Client: A phenylalanine on a target loop stands out at this site, in the company of several arginines. The target is the copper chaperone PCu(A)C from an Acetobacteraceae bacterium, and I have a 93-residue minibinder for it.

Target sequence: MRRFACLAATLLAASPALAQTNGLEVAHAWSRPAAAGRVGVVYLTVTDSGTPDRLTGASSPVAEKAELHQSATVNGVATMRPVDGVPVAPGAPAVLGPGGYHLMLRGLKRPLAAGQSFPLTLNFAKAGTLTTTVTVAPFSAAAAGDMNGMGAMHHR

Starting binder: QGPEAKLTVLSLKKNKLSVRIEAGDYKVDVTVDVPKEPDGSLTEFDDEENGVTAYSRRKSDGDVAAEFFFSPKDDPDKKNAANFLITVKEDKQ

Consultant: That is the target's Phe139. The binder's sheet covers it and the target's Arg32 and Arg38, while binder strand 1 pairs with the target's backbone at Ala78 and Met80. All structures and changes in binding here come from computation, not measurement. Each step makes substitutions in the reference, the best binder so far.

Client: What does Glu48Asp/Glu67Lys do to the starting design?

Consultant: Predicted affinity decreases sharply, so the start remains the reference. Binder Asp48 gains a salt bridge to target Arg38, but strand 6 loses the one from Glu67 to target Arg32. Lys67 lies against target Asp146 instead, and the binder moves. Placing a positive charge near Arg32 is the likely cost.

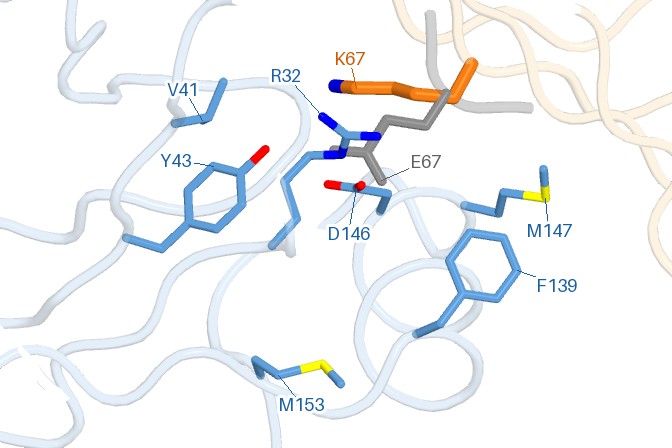
Glu67Lys near target Arg32, Tyr43 and Asp146, with the old side chain gray, the new one orange and target residues blue. Dashes in these pictures mark polar contacts in a single prediction; a bond that most other predictions lack is treated as absent in the text.

Client: And Tyr55Phe/Thr87Val?

Consultant: Predicted affinity is essentially unchanged, and neither is kept. Binder residue 55, on strand 5, meets target Phe139 with or without its hydroxyl. Val87 reaches Ala152 and the Met153 backbone in the target's C-terminal tail, where Thr87 only grazed His154, but to no evident benefit.

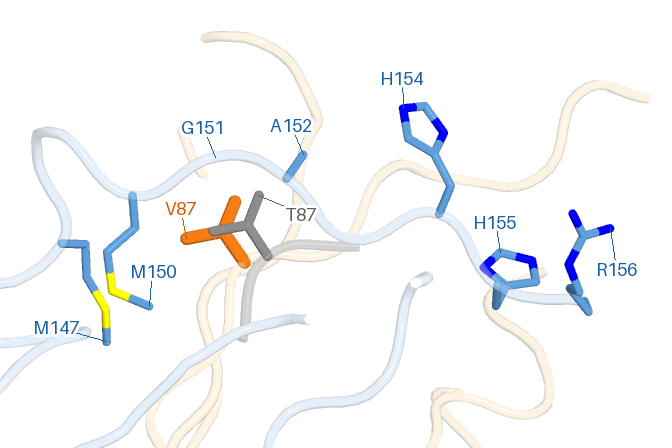
Thr87Val among target Met150, Ala152 and His154.

Client: What about Leu7Phe/Thr87Phe?

Consultant: The pair decreases predicted affinity and is dropped. Binder Phe7 retains the backbone hydrogen bond to target Ala78, and the new rings touch Met153 and Met147 in the target's tail. Binder Lys78, however, loses target Gly107. Tail contacts again seem to be worth little.

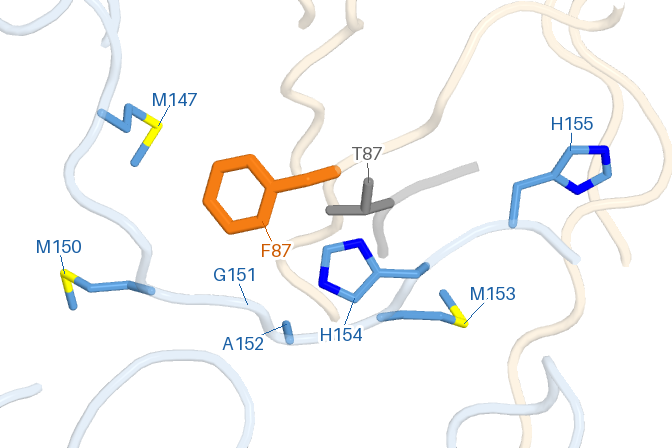
Thr87Phe beside target Met147 and Met153.

Client: How does Ser41Glu/Tyr55Phe fare?

Consultant: Predicted affinity increases, making this the new reference. The binder settles differently, with Phe55 against target Arg32 and Pro33 as well as Phe139, and binder Glu67 hydrogen-bonding to target Tyr43. Loop residue 41, previously without a steady partner, just brushes target Ser140. The broader aromatic contact plausibly helps, but Tyr55Phe brought no gain alongside Thr87Val, so it cannot take the credit alone.

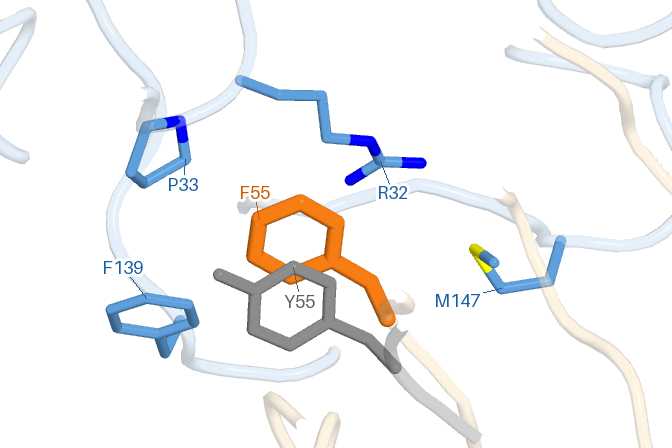
Tyr55Phe with target Arg32, Pro33 and Phe139.

Client: What happens with Glu44Ile/Arg57Met?

Consultant: There is a decrease in predicted affinity, so the reference stands. Binder Ile44, on strand 4, touches target Phe139 just as the glutamate did. Met57 finds target Ala144 and Met147, where the arginine had no steady partner. Meanwhile binder Lys78 and Leu85 lose target Gly107 and Gly99, perhaps a poor trade for tail contacts.

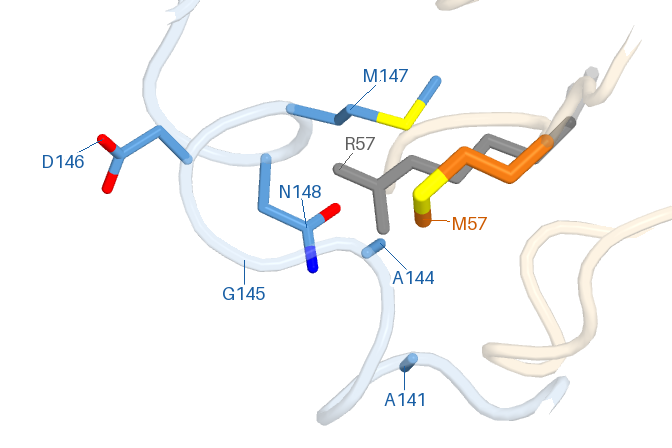
Arg57Met near target Ala144 and Met147.

Client: And Asp47Leu/Thr53Ser?

Consultant: Predicted affinity decreases steeply, and both are discarded. Binder Thr53 hydrogen-bonded to target Arg38, and Asp47 lay at that arginine's fringe. Neither replacement holds a steady contact, and the binder shifts. Serine keeps a hydroxyl, but threonine's branching may be what aims it; losing a nearby negative charge could also matter.

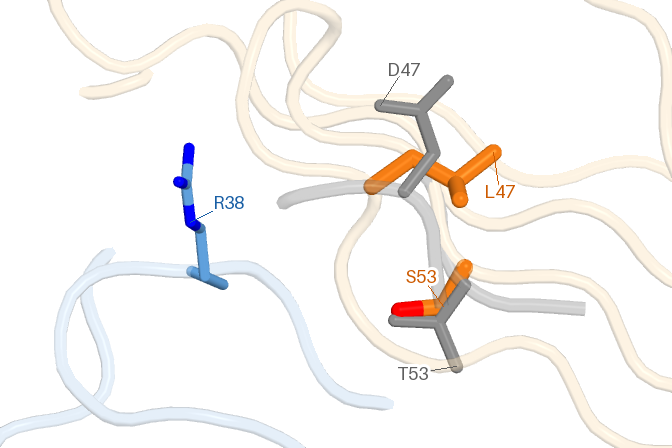
Thr53Ser and Asp47Leu around target Arg38.

Client: What comes of Phe55Met/Lys78Val?

Consultant: A large decrease in predicted affinity rules them out. Binder Met55 keeps target Phe139 and reaches Ala143, but lets go of Arg32 and Pro33. Val78 lacks the lysine's backbone hydrogen bond to target Arg106 and its contact with Gly107. The binder repositions, and its Asp46 and Thr53 release target Arg38. Either substitution could be responsible.

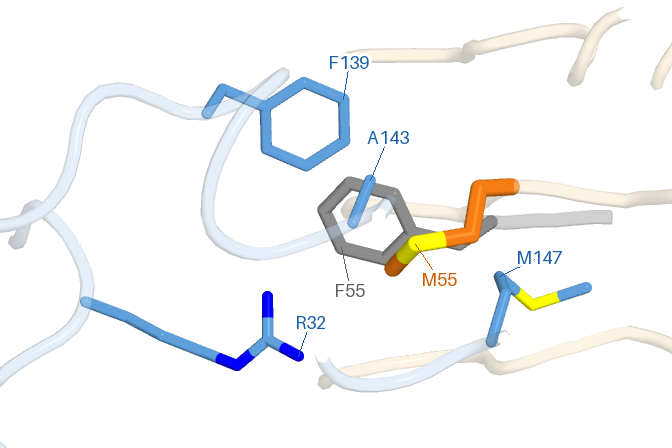
Phe55Met near target Arg32, Phe139 and Ala143, with the old binder overlaid on the new pose.

Client: How about Gly51Glu/Lys79Glu?

Consultant: Predicted affinity decreases greatly, leaving the reference in place. Binder Glu51 forms a salt bridge with target Arg38, which the glycine scarcely reached. Residue 79 only skims target Arg106 either way, and binder Lys78 loses target Gly107. These contacts do not explain so large a drop.

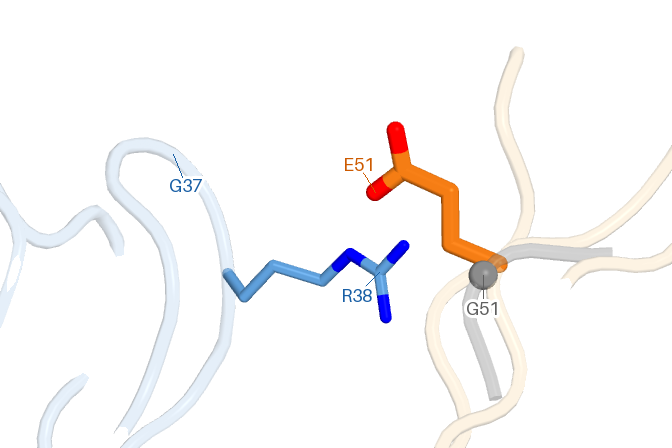
Gly51Glu beside target Gly37 and Arg38.

Client: And Leu42Glu/Phe84Leu?

Consultant: This pair increases predicted affinity and becomes the reference. In a binder loop, Leu42 had only glancing contacts, whereas Glu42 forms a salt bridge with target Arg32. On strand 7, Leu84 keeps the ring's contacts with target Ala78 and Thr79 and adds Met80. Binder Asn83 also gains a hydrogen bond to target Tyr43. Charge pairing and a closer nonpolar fit may both contribute.

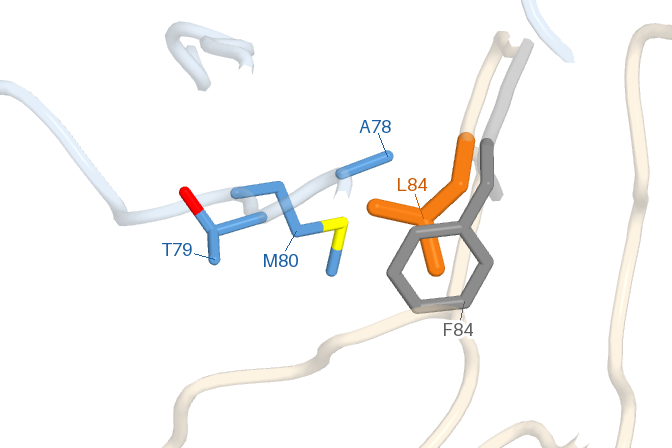
Phe84Leu against target Ala78, Thr79 and Met80.

Client: What does Ser71Thr/Leu85Phe do?

Consultant: It leaves predicted affinity about level, and is not carried forward. Like the serine, binder Thr71 rests against target Arg38 and hydrogen-bonds to the Val39 backbone. Phe85 covers target Pro98 and Gly99 as the leucine did. Both positions appear to tolerate added bulk without profiting from it.

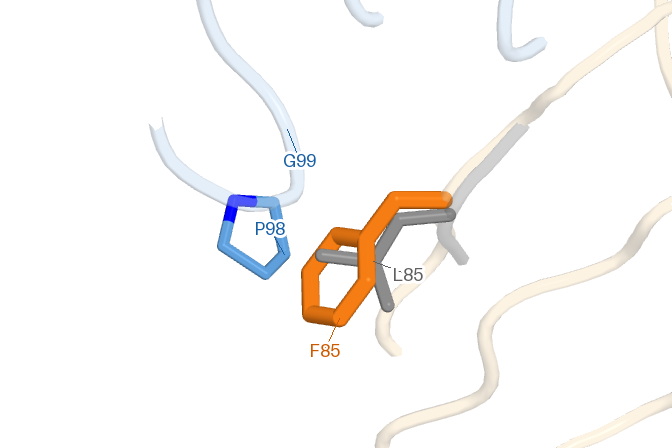
Leu85Phe over target Pro98 and Gly99.

Client: What about Glu42Arg/Lys78Arg?

Consultant: Predicted affinity decreases by a wide margin, so the reference holds. Binder Arg42 touches target Phe139, but replaces the salt bridge to target Arg32 with a close like charge. Arg78 hydrogen-bonds to the backbone of target Gly37 while giving up Arg106 and Gly107. Repulsion is a reasonable suspect, though the disturbed binder loop may share the blame.

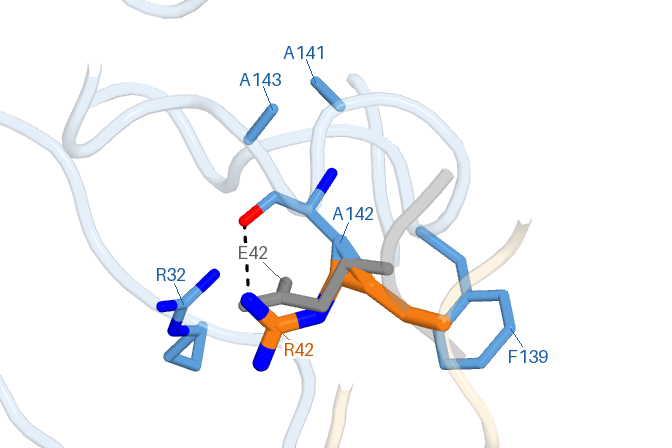
Glu42Arg near target Arg32 and Phe139.

Client: And Lys6Glu/Leu84Arg?

Consultant: Here predicted affinity decreases heavily, and neither is retained. Binder residue 6 touches target Val77 with either charge. Arg84 hydrogen-bonds to the backbone of target Ala78 and Thr79 but loses Met80, and the binder moves, breaking its Asn83 bond to target Tyr43. This patch probably suits a nonpolar side chain better.

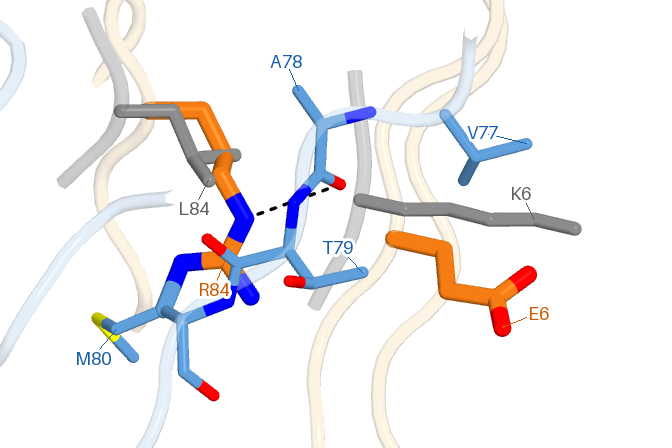
Leu84Arg and Lys6Glu along target Val77, Ala78, Thr79 and Met80.

Client: How does Glu67Phe/Ile86Asn turn out?

Consultant: The decrease in predicted affinity is large, and the pair is set aside. The complex cannot be modelled reliably, so the new contacts are unknown. Phenylalanine cannot supply binder Glu67's salt bridge to target Arg32 or its hydrogen bond to Tyr43. Binder Ile86 had only slight target contact, though a polar replacement might unsettle its own strand.

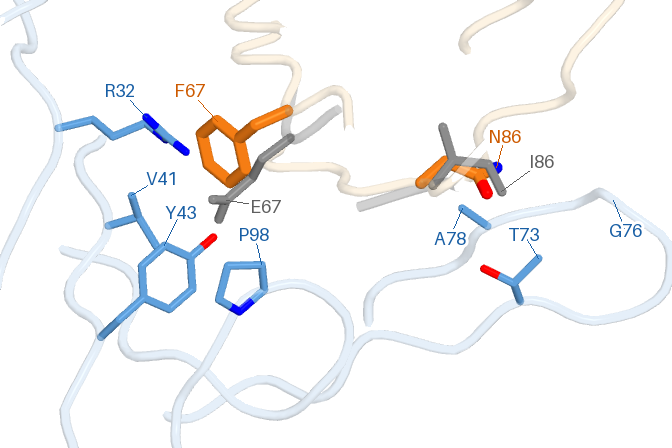
Glu67Phe and Ile86Asn with target Arg32, Tyr43, Thr73 and Ala78.

Client: What of Gly40Val/Phe55Met?

Consultant: Predicted affinity decreases, and the reference stays. Binder Val40 edges up to target Ser140, Ala141 and Ala142, where the glycine had no steady contact. Met55 reaches target Arg32 and Phe139 but misses Pro33, as it did before. A flat ring may span this patch better, although replacing a loop glycine could carry its own cost.

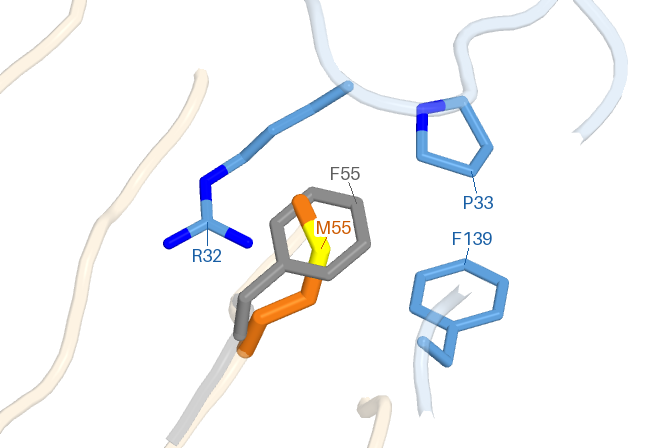
Phe55Met with target Arg32, Pro33 and Phe139.

Client: And Ala5Leu/Lys78Arg?

Consultant: They decrease predicted affinity severely and are dropped. Binder Leu5 keeps alanine's backbone pairing and contact with target Met80. Arg78 loses target Gly37 and Gly107 and the hydrogen bond to Arg106. That points toward position 78, where positive charge alone seems insufficient, although lysine is never replaced on its own.

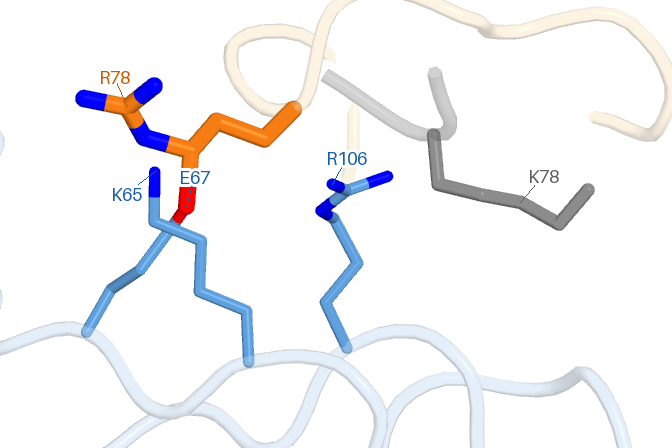
Lys78Arg near the target's Lys65, Glu67 and Arg106, with the old binder overlaid on the new pose.

Client: What happens with Glu4Ile/Glu41Val?

Consultant: Predicted affinity hardly moves, so the reference is unchanged. Binder Ile4 gains a backbone hydrogen bond to target Met80 and touches Met80 and Pro82, where the glutamate was peripheral. Val41 exchanges a faint contact with target Ser140 for one with His154. Neither position seems to require its charge.

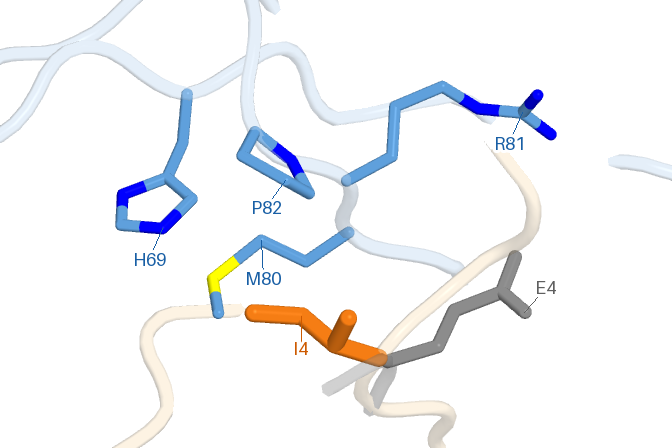
Glu4Ile beside target Met80, Arg81 and Pro82.

Client: And Asn80Trp/Ala82Val?

Consultant: Predicted affinity shows a large decrease, and both are rejected. Binder Trp80 finds no steady partner, where the asparagine lightly touched target Arg106. Val82 meets target Met80 as alanine did, while binder Lys78 loses target Gly37. Extra bulk may distort this loop, but the contacts leave the size of the loss unexplained.

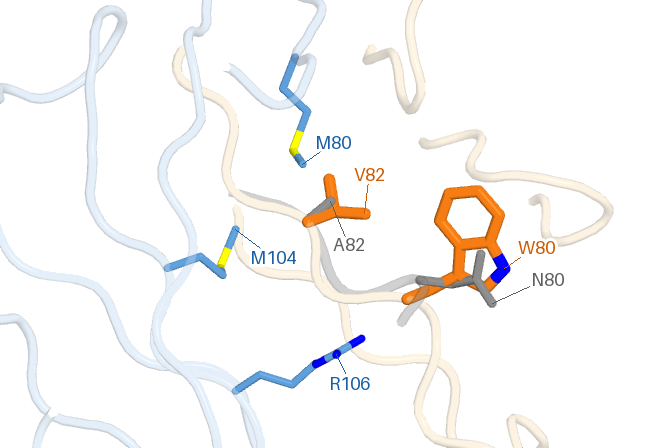
Ala82Val and Asn80Trp near target Met80, Met104 and Arg106.

Client: Which design is best overall?

Consultant: The one carrying Ser41Glu/Leu42Glu/Tyr55Phe/Phe84Leu. Its predicted affinity increases greatly over the start, and its interface is modelled with confidence.

Final binder: QGPEAKLTVLSLKKNKLSVRIEAGDYKVDVTVDVPKEPDGEETEFDDEENGVTAFSRRKSDGDVAAEFFFSPKDDPDKKNAANLLITVKEDKQ

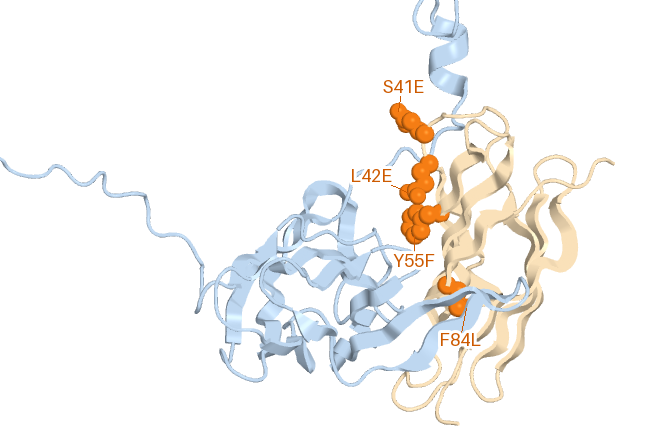
The final complex, with the target pale blue, the binder pale orange and side chains that differ from the start as orange spheres.

Client: So what does this target want from a binder?

Consultant: Since the substitutions come in pairs, individual roles are inferred. The predictions favor acidic side chains at binder positions 42 and 67 for target Arg32, with Glu67 also bonding to target Tyr43, and binder Asp46 and Thr53 for target Arg38. They favor an aromatic ring at binder position 55 across target Arg32, Pro33 and Phe139, alongside binder Phe69 over target Val39 and Val41.

At the target strand bearing Ala78 and Met80, they favor backbone pairing from binder residues 5 and 7 and a nonpolar side chain such as leucine at 84. Binder Asn83 supplies hydrogen bonds to target Tyr43 and His102, and the loop around binder Lys78 is best left intact against target Arg106 and Gly107.

They disfavor positive charge near target Arg32, arginine at binder position 84, methionine at 55 and added bulk around 80 and 82. Extra salt bridges to target Arg38 and contacts with the target's tail come with no predicted gain.